# Mutations of a minibinder against a Chitinimonas amidase

The target was a nicotinamidase-related amidase from Chitinimonas.

Target sequence: MTWALVVVDGLQWQGVSAVGQAARVSERIQALVRGFSEAGERVFHVENALERADLSASPGKGQQVLRRYGTDAFAGSGLARQLREAGVHSIVLCGTGTDSAIDATAKRALANGFDLILASDAHLAFDRGALRAESIVEHYNSVLAELVTPGQVIEVLPTAELLAVLRDEPAMPAAVGW

Starting minibinder: RRRRRRREIKDELRRSLRDSSDEVREALDEFIRAIDDPGASYRKRFDTYRKLAKAVKHQRHALRLLRRLWRLLMAER

All structures were computed, and every statement about binding rests on a prediction for the modelled interface rather than on a measurement.

1. The first mutant changed tyrosine 49 to lysine and lysine 57 to histidine. Predicted binding was much weaker than for the starting design, which remained the reference. Tyr49, in the binder's third helix, had packed against and hydrogen-bonded to Glu155 on a target strand, while Lys57, in the following loop, had rested on target Gly151. Lysine could in principle pair with a glutamate, but it lacks the broad face of an aromatic ring. The mutant could not be placed reliably on the target, so neither mutation could be singled out.

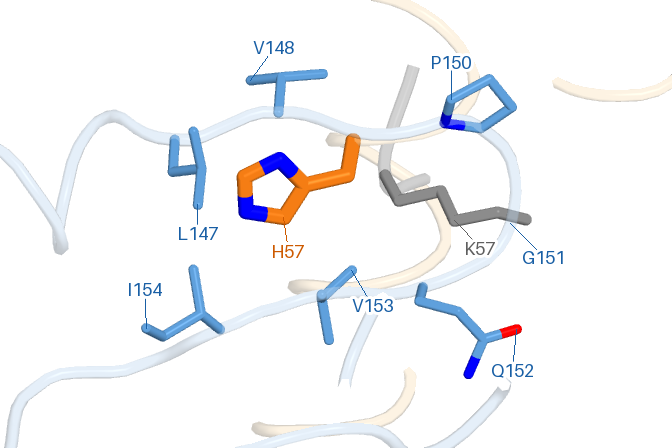
Lysine 57 to histidine near target Pro150, Gly151 and Gln152, with the old side chain in gray, the new one in orange and target residues in blue. Only one of the repeated predictions is pictured each time, with dashes for its possible hydrogen bonds; some don't hold up in repeat predictions, and the text doesn't count them.

2. Changing proline 38 to phenylalanine and arginine 67 to tryptophan was expected to reduce affinity greatly, and both were discarded. Pro38 had lain in a binder loop against target Trp178. Arg67, in the fourth helix, had formed a salt bridge with target Glu155 and hydrogen bonds to the backbone of target Ala145 and Ile154. Tryptophan has neither the charge nor the branched array of donors for that arrangement. This was a plausible cause, though the modelled complex was too uncertain to confirm it.

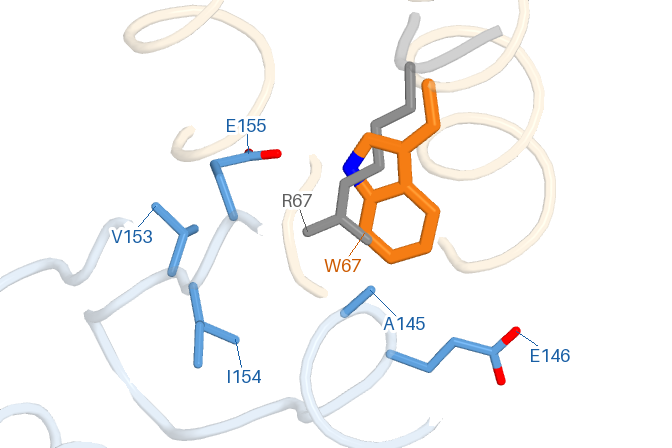
Arginine 67 to tryptophan, with target Ala145, Ile154 and Glu155.

3. Next came lysine 57 to arginine and arginine 67 to isoleucine. Predicted binding again fell far below the reference, which was kept. The first mutation preserved the positive charge beside target Gly151, whereas the second left a side chain unable to hydrogen-bond to the target backbone or pair with its Glu155. No dependable binding geometry emerged, but the shared loss of binder Arg67 here and in the preceding mutant suggested that its polar network mattered.

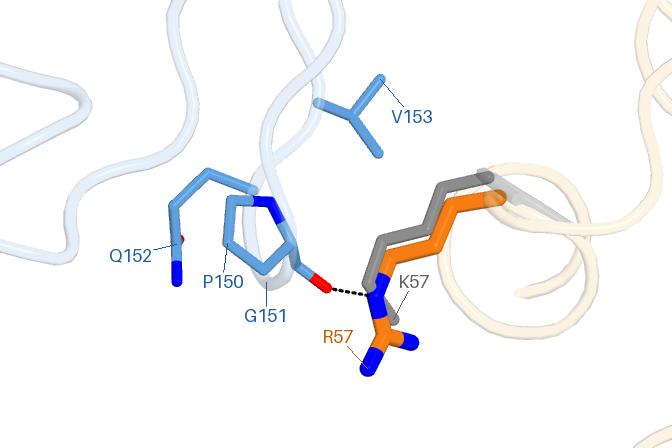
Lysine 57 to arginine, with target Pro150, Gly151, Gln152 and Val153.

4. Tyrosine 42 to methionine, together with methionine 74 to alanine, was expected to enhance affinity, and this mutant became the reference. At the start of the binder's third helix, Tyr42 had spread over target Ala164, Val165, Glu169, Pro170 and Ala171. Met42 kept the packing on Val165 and Ala171 and the backbone hydrogen bond to Glu169. Ala74, in the fourth helix, still touched target Glu161, and binder Lys54 gained contact with target Val153. A flexible, nonpolar methionine may have fitted more easily than a rigid ring, but the benefit could not be assigned to either mutation.

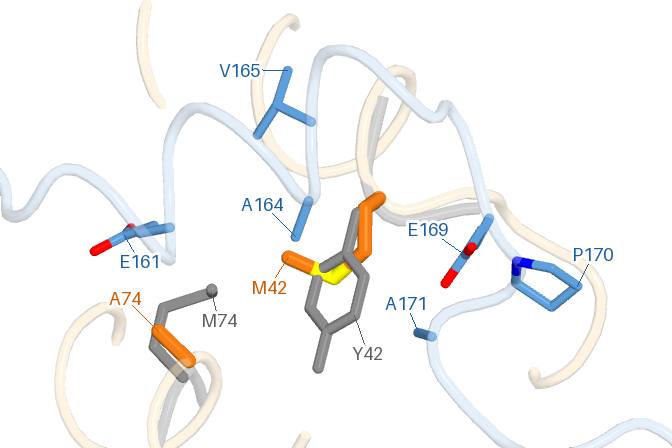
Tyrosine 42 to methionine and methionine 74 to alanine, with target Glu161, Val165, Glu169 and Ala171.

5. With phenylalanine 46 changed to leucine and arginine 64 to tryptophan, predicted binding was much weaker, and neither mutation was retained. Phe46, in the third helix, had occupied a hydrophobic patch formed by target Met1, Trp3, Ile117, Leu157 and Val165. The smaller leucine no longer reached Ile117 or Leu157. Nearby, binder Arg43 shifted its hydrogen bonding from the backbone of target Met1 to that of Val165 and Leu166, and binder Arg50 lost its packing on target Glu155. Binder position 64 had no lasting contact in either form, so incomplete filling of the patch seemed the likelier cause.

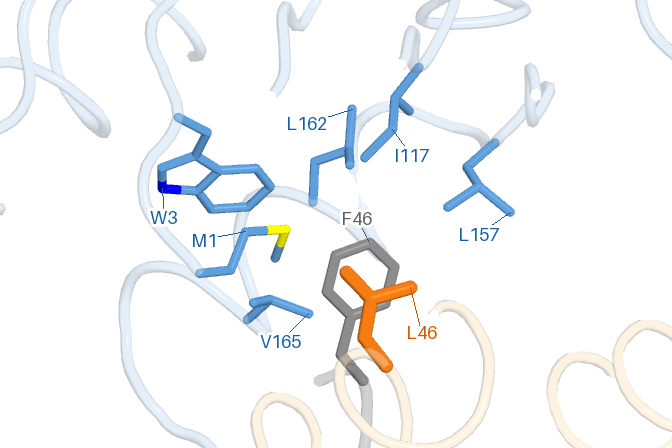
Phenylalanine 46 to leucine, with target Met1, Trp3, Ile117, Leu157 and Val165.

6. Methionine 42 to histidine and arginine 67 to lysine gave weaker predicted binding, leaving the reference in place. The more polar His42 only grazed target Ala164 and Asp168, having lost methionine's packing on Val165 and Ala171 and the backbone bond to Glu169. Lys67 preserved the salt bridge to target Glu155 and the hydrogen bond to Ala145, but not that to Ile154. A lysine amine cannot span separated acceptors as readily as arginine's guanidinium group, and either mutation could have contributed.

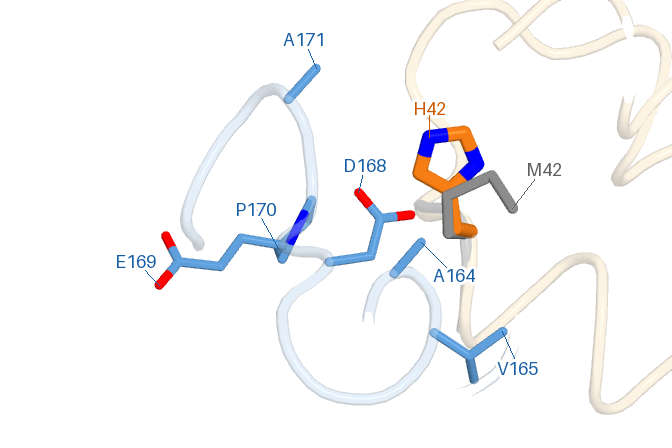
Methionine 42 to histidine, with target Ala164, Val165, Asp168, Glu169 and Ala171.

7. Phenylalanine 46 to serine was combined with alanine 53 to valine. A large reduction in affinity was predicted, and the pair was dropped. Serine is too small and polar to cover the target's hydrophobic patch as Phe46 had. Ala53, farther along the same helix, had only brushed target Val153 and Glu155, where a branched valine might have caused crowding. The mutant had no trustworthy placement on the target, so both explanations remained inferences.

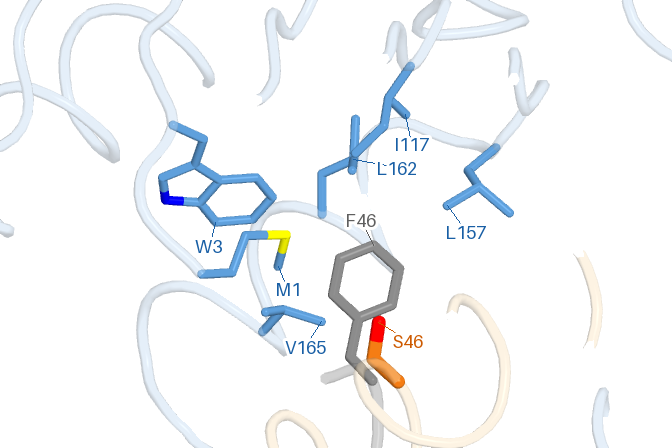
Phenylalanine 46 to serine, with target Met1, Trp3, Ile117, Leu157 and Val165.

8. Arginine 6 to tyrosine and glutamate 76 to arginine left predicted binding about the same, and the reference stood. Neither original residue had consistently touched the target. Tyr6, in the binder's first helix, now packed on target Ala174 and Trp178. Arg76, in the fourth, packed on target Met172 and Trp178 and hydrogen-bonded to the backbone of Pro173 and Val176, while binder Lys54 lost contact with target Val153. The new contacts involved the target's C-terminal tail, which may have been too mobile to offer much benefit.

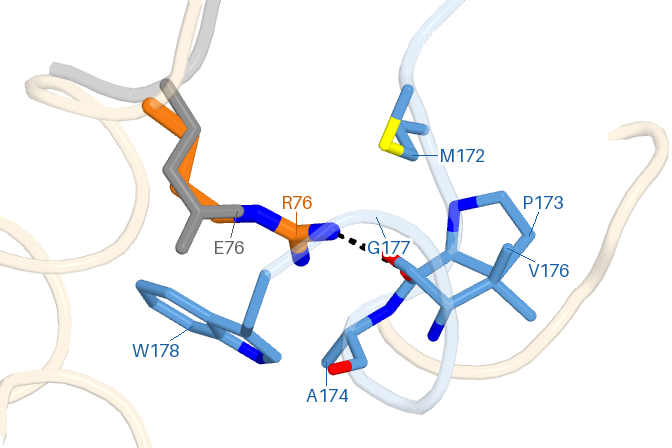
Glutamate 76 to arginine, with target Met172, Pro173, Val176 and Trp178.

9. The mutant with isoleucine 35 to tyrosine and alanine 74 to lysine was expected to reduce affinity and was set aside. Position 35, in the binder's second helix, stayed clear of the target. Lys74 kept alanine's contact with target Glu161 and added a salt bridge, so the contacts did not explain the decline. An exposed ion pair often gains little in water, and the larger Tyr35 may have disturbed the binder's own packing.

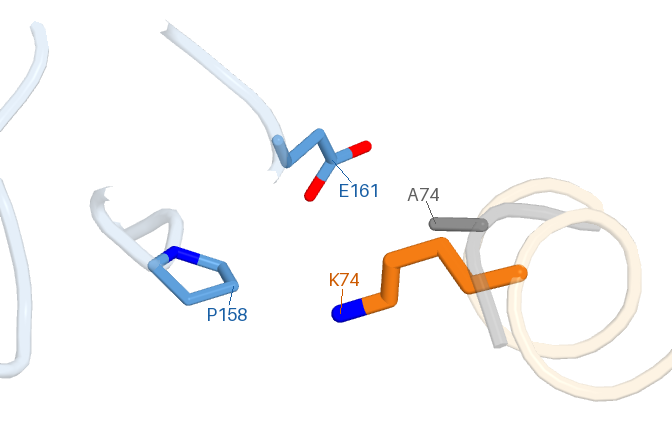
Alanine 74 to lysine, with target Pro158 and Glu161.

10. Histidine 58 to glutamate and glutamate 76 to glycine produced no clear change in predicted binding and were not adopted. His58, in the loop before the binder's fourth helix, had packed on target Pro150 and hydrogen-bonded to its backbone. Glu58 only skimmed target Val148, Thr149 and Pro150, and Gly76 made no persistent contact. The histidine contacts thus appeared dispensable, although new packing of binder Met42 on target Ala164 and binder Lys57 on target Gln152 may have compensated.

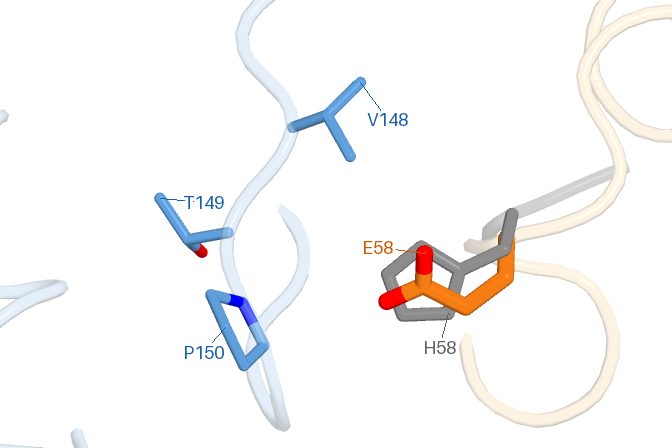
Histidine 58 to glutamate, with target Val148, Thr149 and Pro150.

11. Arginine 50 to methionine and leucine 72 to valine made predicted binding much stronger, and this mutant became the reference. Arg50, a helical turn from Phe46, had packed on target Ile117 and Glu155 without forming a salt bridge. Met50 kept those contacts and also reached target Met1. Elsewhere, binder Lys57 gained packing on target Gln152, and binder Arg60 paired with target Glu146. Methionine probably offered similar reach without holding a charge against a hydrophobic surface. Position 72, in the fourth helix, had no regular target contact, but an indirect contribution from valine could not be excluded.

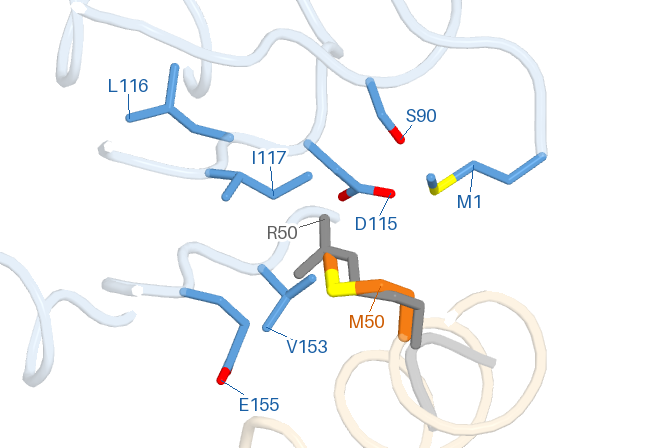
Arginine 50 to methionine, with target Met1, Ile117 and Glu155.

12. Predicted binding was essentially unchanged by arginine 14 to lysine and arginine 64 to aspartate, so the reference was kept. Position 14, in the binder's first helix, lay outside the interface. Arg64, in the fourth, had made only glancing contact with target Glu146, which Asp64 lost. Tolerance of this charge reversal suggested that the position contributed little.

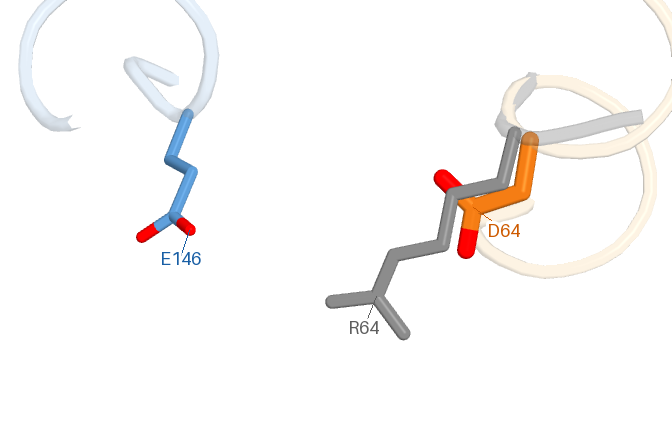
Arginine 64 to aspartate, with target Glu146.

13. Serine 41 to threonine and lysine 44 to glutamate had little effect on expected affinity and were not carried forward. Thr41, just before the binder's third helix, kept serine's hydrogen bond to target Asp168 and added packing against it. Binder position 44 did not engage the target with either charge. Both side chains at position 41 carry a hydroxyl, which apparently sufficed.

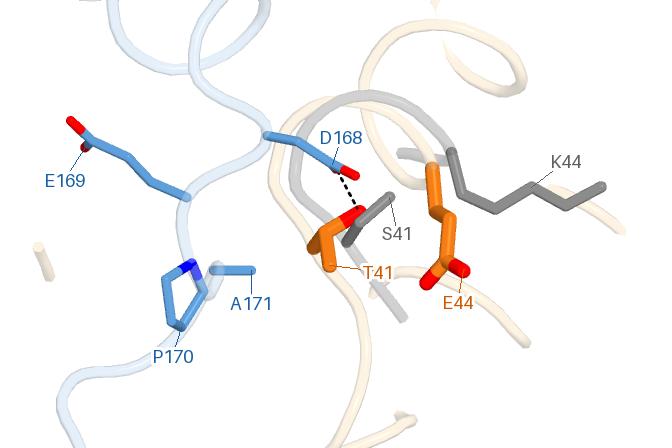
Serine 41 to threonine and lysine 44 to glutamate, with target Asp168, Glu169, Pro170 and Ala171.

14. When serine 41 to threonine was paired with leucine 63 to arginine, predicted binding stayed level with the reference, which was retained. Thr41 again bonded to and packed on target Asp168. Leu63, in the binder's fourth helix, had scarcely reached target Glu155, whereas Arg63 formed a salt bridge with it and a hydrogen bond to the backbone of target Ile154. Binder Arg67 already engaged both residues, so another arginine may have been redundant. Binder Lys57 also lost its packing on target Gln152.

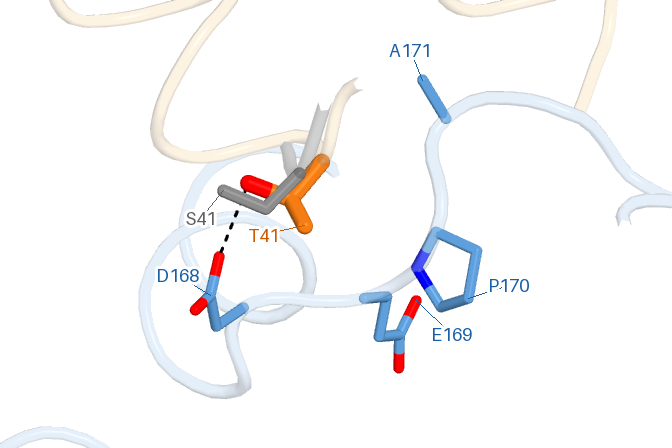
Serine 41 to threonine, with target Asp168 and Glu169.

15. Phenylalanine 46 to leucine and methionine 50 to leucine were expected to reduce affinity, and the reference stayed. Leu46 again fell short of target Ile117 and Leu157. Leu50 kept contact with target Met1 and Glu155 but also lost Ile117, and binder Arg60 lost its salt bridge to target Glu146. New backbone hydrogen bonds from binder Lys57 and Arg77 to target Pro150 and Ala171, respectively, did not make up the difference. Hydrophobicity alone seemed insufficient without the reach to cover the patch.

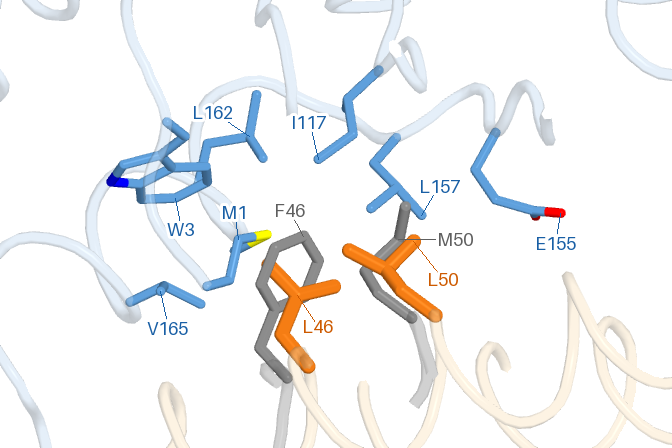
Phenylalanine 46 to leucine and methionine 50 to leucine, with target Met1, Trp3, Ile117, Glu155 and Leu157.

16. Lysine 44 to glutamate with leucine 63 to arginine left expected affinity much as it was, and neither was kept. Binder Glu44 again stayed off the target. Arg63 replaced leucine's marginal contact with a salt bridge to target Glu155 and hydrogen bonds to the backbone of Leu147 and Ile154. Binder Arg67 gained a salt bridge to target Glu146, while binder Lys57 again lost target Gln152. As before, extra polar bonds in this region brought no evident advantage.

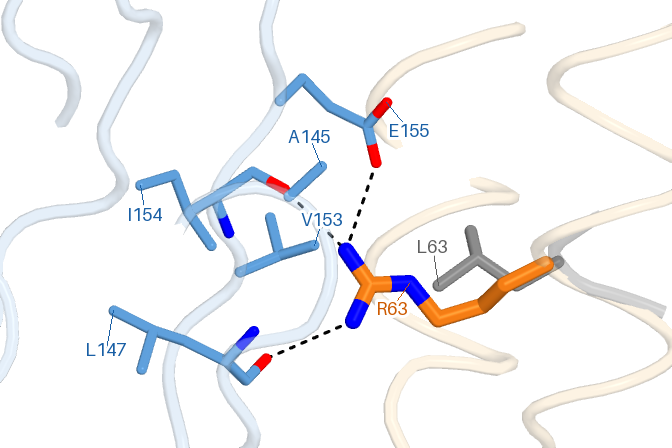
Leucine 63 to arginine, with target Leu147, Ile154 and Glu155.

The best design was mutant 11, whose predicted binding was much stronger than that of the starting design and whose interface was modelled with confidence. It carried tyrosine 42 to methionine, arginine 50 to methionine, leucine 72 to valine and methionine 74 to alanine.

Final minibinder: RRRRRRREIKDELRRSLRDSSDEVREALDEFIRAIDDPGASMRKRFDTYMKLAKAVKHQRHALRLLRRLWRVLAAER

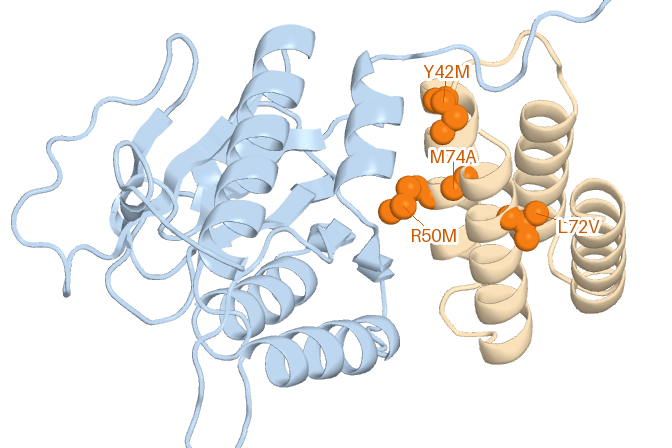
The whole final complex, with the target in pale blue, the binder in pale orange and the side chains that differ from the start as orange spheres.

The predictions favored a nonpolar face on the binder's third helix. It called for a large aromatic residue at position 46 over target Met1, Trp3, Ile117, Leu157 and Val165, a long uncharged side chain at 50 reaching Ile117, and a flexible nonpolar one at 42 against Val165 and Ala171. Beside this face, they favored keeping binder Tyr49 on target Glu155, and binder Arg67 between that glutamate and the backbone of target Ala145 and Ile154. A hydroxyl at binder position 41 suited target Asp168, and alanine sufficed at 74. Because mutations came in pairs, these preferences were inferred rather than isolated.

The changes to avoid, by these predictions, were shrinking binder Phe46, placing histidine at 42 and replacing Arg67. Additional salt bridges to target Glu155 or Glu161, and additional contacts with the target's tail, brought no predicted gain. The models favored covering the hydrophobic patch fully while preserving the polar bonds already around it.